Target, an agmatinase from Streptomycetaceae: MAISVQVRTFTGTTETTCTHPAVAAVCSRAANEKLPLLGLIDPYDDTVFNCSQLRALIPELRALANDSAADEAEAVRGILALTAQVERQPHRYLVFNGD

Starting binder, a 123-residue nanobody: EVQLVESGGGLVKPGGSLRLSCAASGRTFSIEIMAWFRQAPGKEREFVSAIFWDGSIYYADSVKGRFTISRDNAKNSLYLQMNSLRAEDTAVYYCAAYLSDDTKSHSGLFRYWGQGTLVTVSS

This is the structural model for those sequences.
Amino acid sequence: MAISVQVRTFTGTTETTCTHPAVAAVCSRAANEKLPLLGLIDPYDDTVFNCSQLRALIPELRALANDSAADEAEAVRGILALTAQVERQPHRYLVFNGD
Amino acid sequence: EVQLVESGGGLVKPGGSLRLSCAASGRTFSIEIMAWFRQAPGKEREFVSAIFWDGSIYYADSVKGRFTISRDNAKNSLYLQMNSLRAEDTAVYYCAAYLSDDTKSHSGLFRYWGQGTLVTVSS
């Protein structure tokens, strides 16, 4: 199971991708901990978060990083960089692209 | 959940005009984007125009200056005014919506689609 994280436009164009190998482990932990937003990620399909949802998503990411191995913390930093891109640009979406 | 119903398609001559409507019902206050897509026989579905909750409007290059998207929030309706129609505008036109709390997507961002309305531009 591999999950990448992307910034996409509303028409589906991918602008930036994070392919850190520990992203899948981060998502698995979020599901096991039943996090309200990150726990919704489907490892076999796309899961989309808009800019307004990032306000709740970012604290979930930071909580996972605080209790994680170094490679998972590095993956979270990669995802957070993409959240910043979504916040900086209008009409962009954070997409977890499963399998 | 949102239901979308298109209407206003028909047969029109080149150079003519047509106005499409899309009536939305259900959780309409959650809609972040409403959009028009179209699909001609044997071709992939393509983007036509979109309007965002903040009023931002986008058009595909092929329709800029000829088509106008608008919405009426009181009626929960989306419109596409199509002027200077050409044969290549012949397609089934679809209304689509993305809701601000939606975390799933198939075939791109838009989860909710209408049934489509046929526009034929022919002599």

The site consists mostly of strands and loops. The target's Phe10, His91 and Tyr93 offer rings to pack against, and its strand from Asp46 to Phe49 offers backbone for hydrogen bonding. The starting nanobody gathers framework, CDR2 and CDR3 side chains around Phe10, while CDR3 also meets that strand. Residues are numbered sequentially along each chain, not by an antibody scheme. All structures and outcomes here are computed predictions, untested by experiment. Each round mutates the nanobody and compares it with the reference, the best design so far.

Round 1 changes serine 105 to leucine in CDR3, and the variant is predicted to be affinity-enhancing. Serine only grazes the target, whereas leucine rests against the target's Asp46, Val48 and Val95. The binder's Asp54 also gains a hydrogen bond to target His91. A nonpolar side chain probably suits the neighbouring valines better than a hydroxyl does. Leu105 enters the reference.

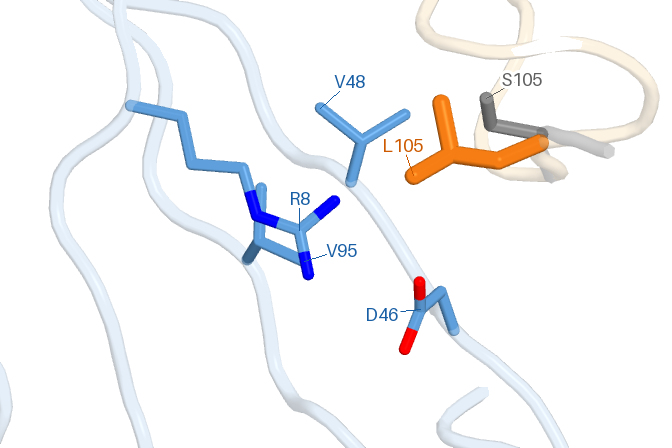
Serine 105 to leucine, with the old side chain in gray, the new one in orange and target Arg8, Asp46, Val48 and Val95 in blue. In every panel, a dashed line is a polar contact in that particular model; the description keeps to bonds found in a majority of the models.

In round 2, phenylalanine 52 to histidine in CDR2 appears highly detrimental to predicted binding. Phenylalanine lies against the target's Phe10 and His91, and with histidine the nanobody can no longer be placed reliably. The smaller, more polar ring may be a poor partner for Phe10. Phe52 stays.

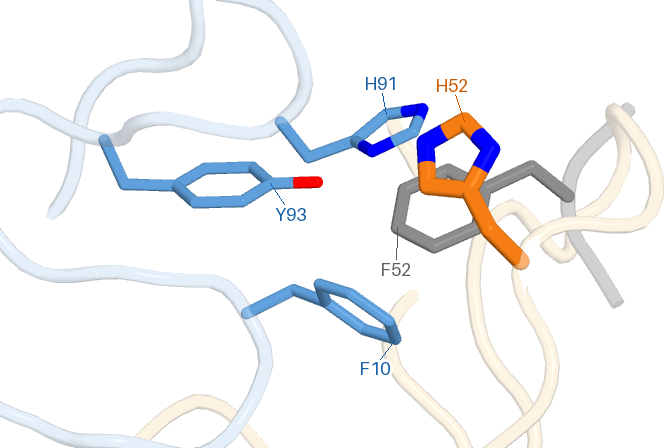
Phenylalanine 52 to histidine, beside target Phe10, His91 and Tyr93.

For round 3, tyrosine 58 to phenylalanine in CDR2, we'd expect binding to be weaker than the reference's. The ring still meets the target's Phe10 and His91, but removing the hydroxyl removes its hydrogen bond to His91. The binder's Asp54 loses its bond to that histidine too. The hydroxyl seems to contribute something beyond packing, and Tyr58 is kept.

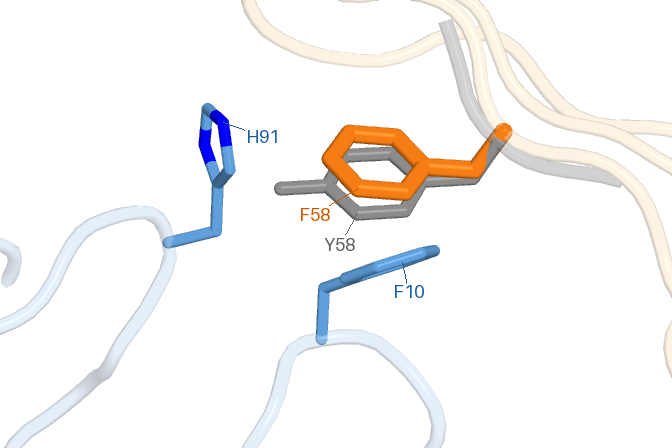
Tyrosine 58 to phenylalanine, with target Phe10 and His91.

Round 4, phenylalanine 110 to isoleucine in CDR3, is predicted to be strongly affinity-lowering. The original ring contacts the target's Phe10, while the variant has no dependable bound arrangement. A branched aliphatic group may be unable to replace a contact between aromatic rings. The mutation is dropped.

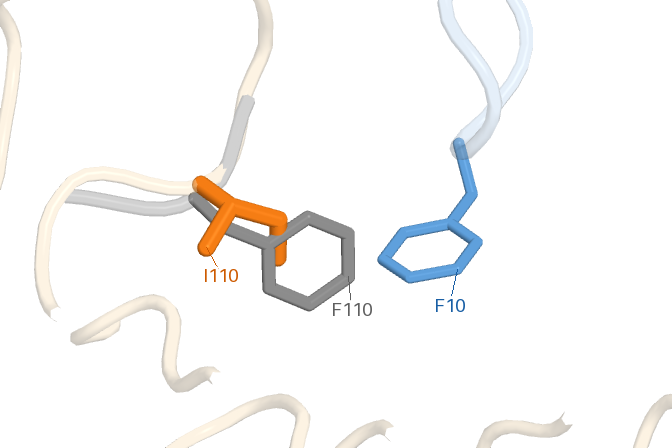
Phenylalanine 110 to isoleucine, next to target Phe10.

In round 5, leucine 109 to lysine in CDR3 appears very harmful to modelled binding. Leucine sits among the target's Phe10, Val48 and Tyr93, and no convincing complex emerges with lysine. Burying a charge among these largely nonpolar side chains is likely to be costly. The reference is unchanged.

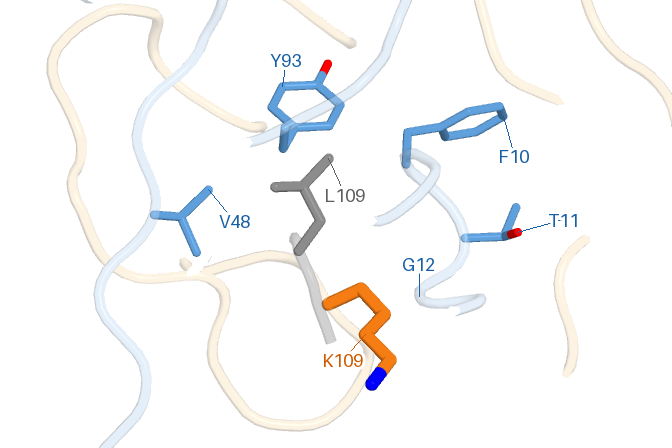
Leucine 109 to lysine, with target Phe10, Val48 and Tyr93 among its neighbours.

Round 6 takes isoleucine 33 to methionine in CDR1, and we'd expect weaker binding than the reference's. Isoleucine only brushes the target's Phe10 and Tyr93. Methionine makes fuller contact with Phe10, but the adjacent binder residue, Glu32, loses its hydrogen bond to Tyr93. The added packing apparently does not repay that loss, and Ile33 remains.

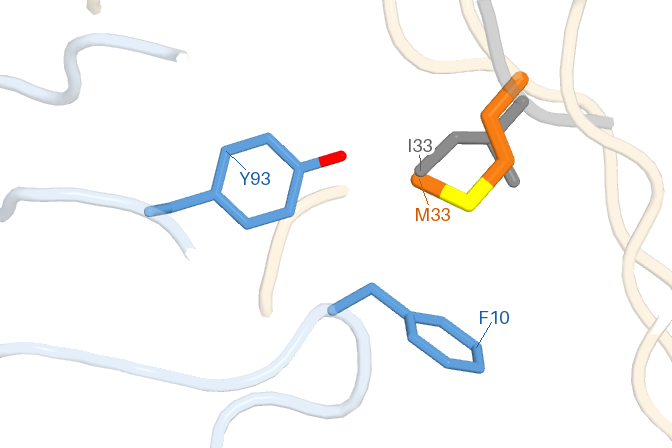
Isoleucine 33 to methionine, near target Phe10 and Tyr93.

The round 7 variant, serine 56 to arginine in CDR2, is computed to be sharply affinity-lowering. In the reference, serine lies just within reach of the target's His91. With arginine the binding geometry becomes uncertain, so the contacts give no explanation, though a long, charged side chain may be hard to accommodate here. Ser56 is retained.

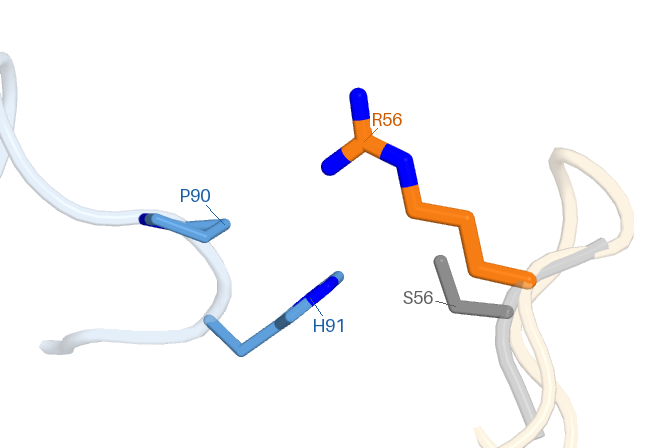
Serine 56 to arginine, beside target Pro90 and His91.

In round 8, tyrosine 98 to lysine in CDR3 appears beneficial to predicted binding. Tyrosine hydrogen-bonds to the target's Asn50 and leans on its Tyr93. Lysine keeps only the Tyr93 contact, but the binder's Glu32 now bonds to Asn50 and settles against Tyr93 as well. The slimmer, positive side chain may help position that glutamate. Lys98 is carried forward with Leu105.

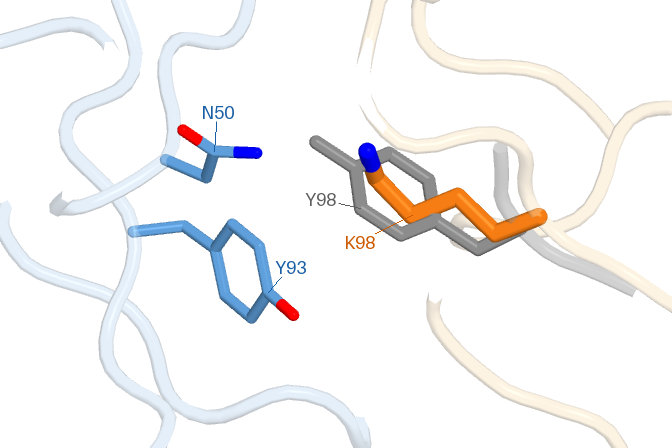
Tyrosine 98 to lysine, with target Asn50 and Tyr93.

For round 9, threonine 103 to glutamine in CDR3, we'd expect binding to be much weaker than the reference's. Both residues form a backbone-to-backbone hydrogen bond with the target's Val48 and lie against its Phe49. These unchanged contacts do not account for the drop. Thr103 stays.

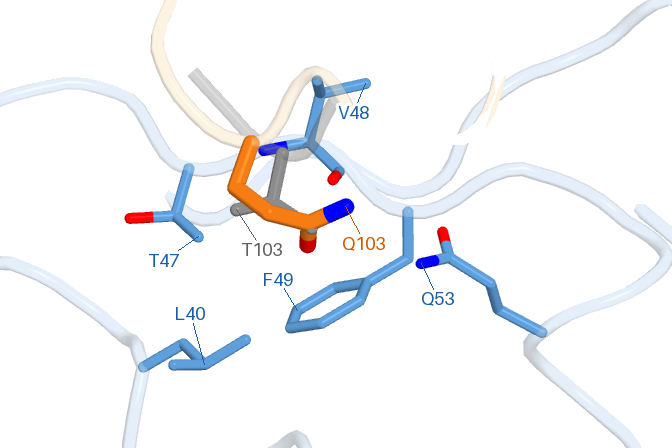
Threonine 103 to glutamine, among target Leu40, Thr47, Val48, Phe49 and Gln53.

Round 10 changes leucine 109 to valine, a variant predicted to lower affinity greatly. Leucine touches both Phe10 and Tyr93 on the target, whereas valine leaves the nanobody without a well-defined placement. Valine is also nonpolar but has one carbon fewer, which suggests that reach matters as well as hydrophobicity. It is not adopted.

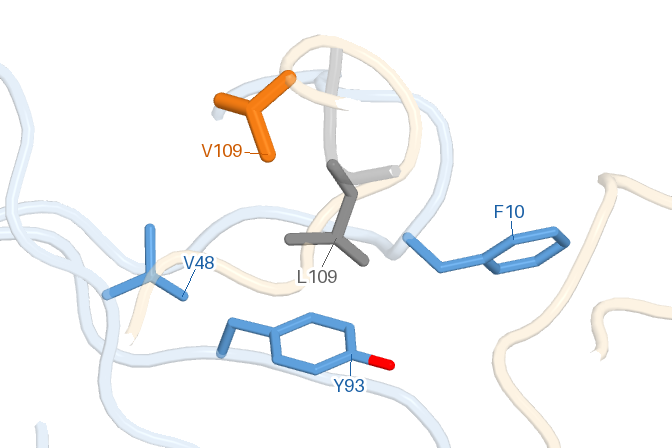
Leucine 109 to valine, near target Phe10, Val48 and Tyr93.

In round 11, leucine 105 to alanine appears inconsequential for predicted binding. In this reference, leucine rests on the target's Asp46. Alanine instead pairs its backbone with that of Asp46 and touches target Val48, while the binder's His106 gains packing and a hydrogen bond with target Asp45. These contacts may make up for the lost bulk. With no clear gain, the reference keeps Leu105.

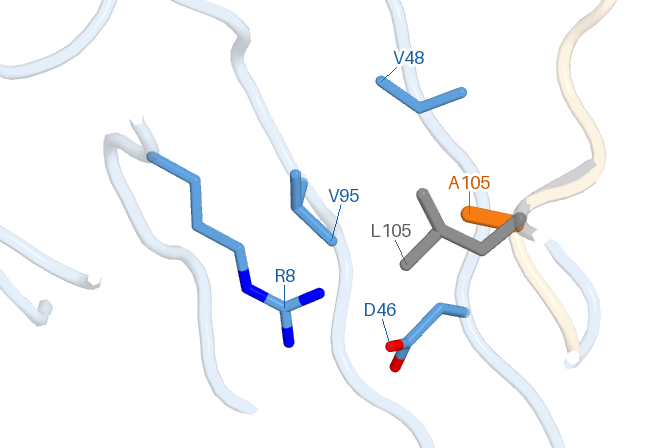
Leucine 105 to alanine, with target Arg8, Asp46, Val48 and Val95.

For round 12, leucine 109 to histidine, we'd expect binding to fall below the reference's. Histidine keeps contact with the target's Phe10, reaches its Arg8 and hydrogen-bonds to the backbone of its Thr9. However, the contact with target Tyr93 disappears, as does that between binder Thr103 and target Phe49. The new polar bond seems a poor trade for this packing, and the mutation is set aside.

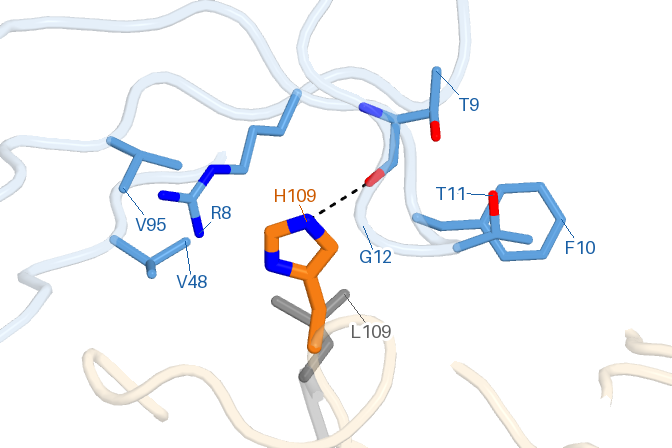
Leucine 109 to histidine, with target residues including Arg8, Thr9 and Phe10.

The round 13 variant, leucine 109 to isoleucine, is modelled as affinity-enhancing. Isoleucine preserves the contacts with the target's Phe10 and Tyr93 and extends them to its Arg8. The backbone of binder Gly108 also bonds to Arg8, although binder Asp54 loses its bond to target His91. Moving the branch while keeping leucine's size and nonpolar character plausibly improves the fit. Ile109 joins the reference.

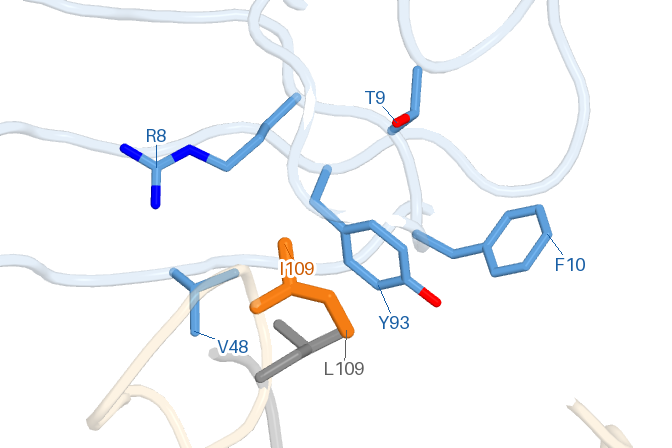
Leucine 109 to isoleucine, among target Arg8, Thr9, Phe10, Val48 and Tyr93.

In round 14, lysine 104 to arginine in CDR3 appears severely detrimental to computed binding. Lysine, which forms a salt bridge with target Asp42 in the starting design, now only skims the target's Asp46 and Val48. Arginine hydrogen-bonds to the target's Thr47 and the backbone of its Leu40. Elsewhere, binder Ile33 loses its packing with target Tyr93, and binder Gly108 its bond to target Arg8. Accommodating arginine may disturb the wider interface. Lys104 stays.

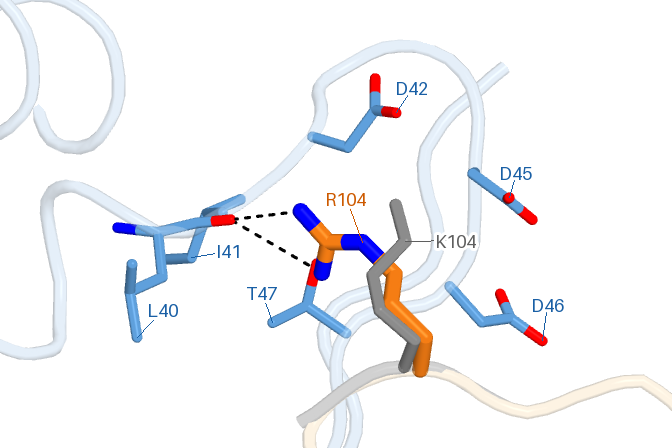
Lysine 104 to arginine, with target residues including Leu40, Asp42, Asp46 and Thr47.

For round 15, phenylalanine 110 to tyrosine, we'd expect binding to be stronger than the reference's. By this point phenylalanine makes only glancing contact with the target's Phe10. Tyrosine packs against that residue and hydrogen-bonds to its backbone, so the added hydroxyl probably anchors the ring in a useful position. Tyr110 is carried forward.

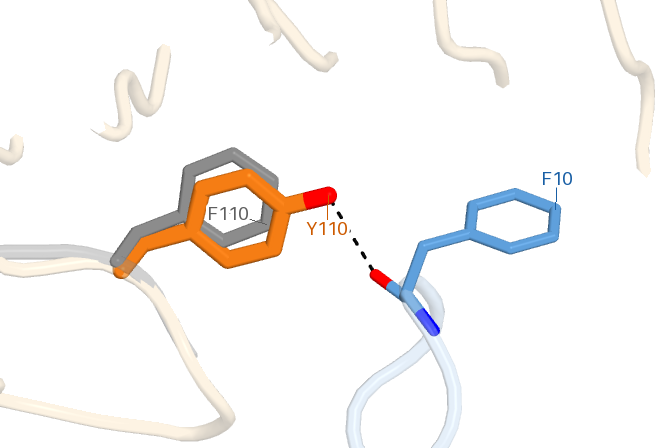
Phenylalanine 110 to tyrosine, next to target Phe10.

Round 16 repeats lysine 104 to arginine, now with Tyr110 present, and the variant is predicted to be strongly affinity-lowering. This time arginine, like lysine, scarcely engages the target. Binder Leu105 exchanges packing with target Asp46 for a backbone hydrogen bond, and the binder's Phe37 and Thr103 lose their packing with the target's Thr11 and Phe49, respectively. Again the cost seems to arise away from the mutation, and lysine is kept.

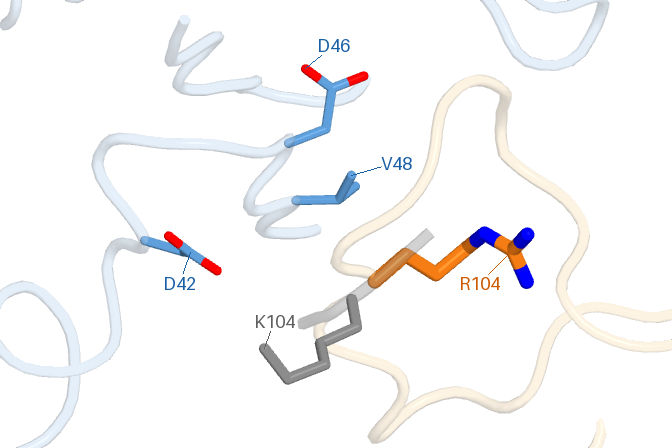
Lysine 104 to arginine, near target Asp42, Asp46 and Val48.

In round 17, phenylalanine 52 to asparagine appears detrimental to predicted binding. Asparagine stays against the target's His91 and adds a hydrogen bond to it, but gives up target Phe10. Binder Lys98 gains contact with target Val48, while binder Ile33 loses target Tyr93. Together with the histidine result, this suggests that position 52 needs a nonpolar ring against Phe10. The reference stands.

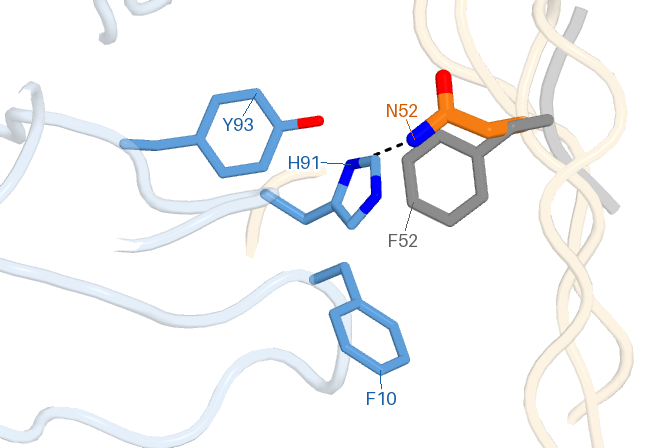
Phenylalanine 52 to asparagine, beside target Phe10, His91 and Tyr93.

For round 18, serine 107 to glycine in CDR3, we'd expect binding on par with the reference's. Neither residue makes lasting contact with the target, which may be why removing the side chain matters so little. Ser107 remains.

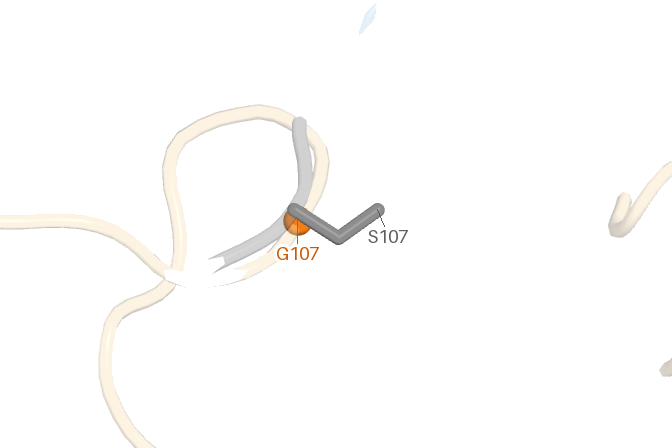
Serine 107 to glycine, with no target residue close enough to be drawn.

Round 19, threonine 103 to serine, is computed to lower affinity greatly. Threonine's backbone bond with target Val48 and its packing with target Phe49 both vanish, leaving serine a faint contact with target Gln53. The binder also loses Glu32's bond to Asn50 and the packing of its Ile33 and Leu105 against the target. Since glutamine fares badly too, threonine's compact, branched shape may be what seats this part of CDR3. Thr103 is kept.

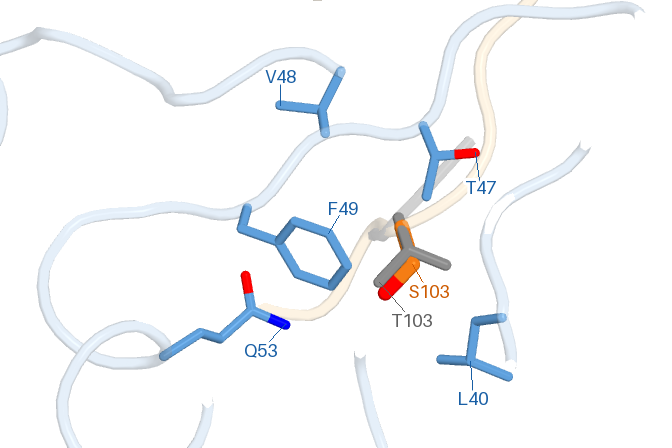
Threonine 103 to serine, among target Leu40, Thr47, Val48, Phe49 and Gln53.

The best design overall is the reference from round 15, combining serine 105 to leucine, tyrosine 98 to lysine, leucine 109 to isoleucine and phenylalanine 110 to tyrosine, all in CDR3. It is predicted to bind far better than the starting nanobody, and its interface is modelled with confidence.

Its sequence: EVQLVESGGGLVKPGGSLRLSCAASGRTFSIEIMAWFRQAPGKEREFVSAIFWDGSIYYADSVKGRFTISRDNAKNSLYLQMNSLRAEDTAVYYCAAKLSDDTKLHSGIYRYWGQGTLVTVSS

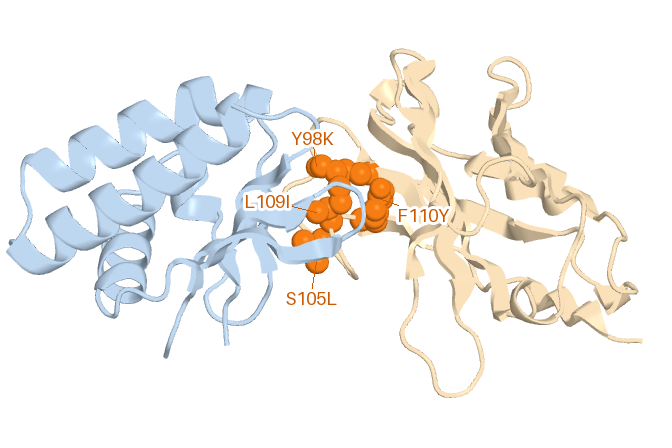
The whole final complex, with the target in pale blue, the binder in pale orange and the side chains that differ from the start as orange spheres.

The predictions favor a binder that surrounds the target's Phe10 with nonpolar and aromatic side chains, here Phe47, Ala50, Phe52, Tyr58, Ile109 and Tyr110. Binder position 52 does best with phenylalanine, and positions 58 and 110 with tyrosines, which can hydrogen-bond to the target's His91 and Phe10 backbone, respectively. Position 109 calls for an aliphatic side chain large enough to span Phe10 and Tyr93, with isoleucine the best of those tried.

Along the target's Asp46 to Phe49 strand, the models favor threonine at binder position 103, lysine over arginine at 104, and a nonpolar residue at 105, where alanine does about as well as leucine. Near the target's Asn50 and Tyr93, they favor the binder's Lys98 alongside Glu32 and Ile33. They argue against polar replacements at 52, charged, polar or shorter side chains at 109, removing the ring at 110, arginine at 56, and even a conservative change to serine at 103. A new local contact is also a poor bet when it comes at the expense of established ones elsewhere.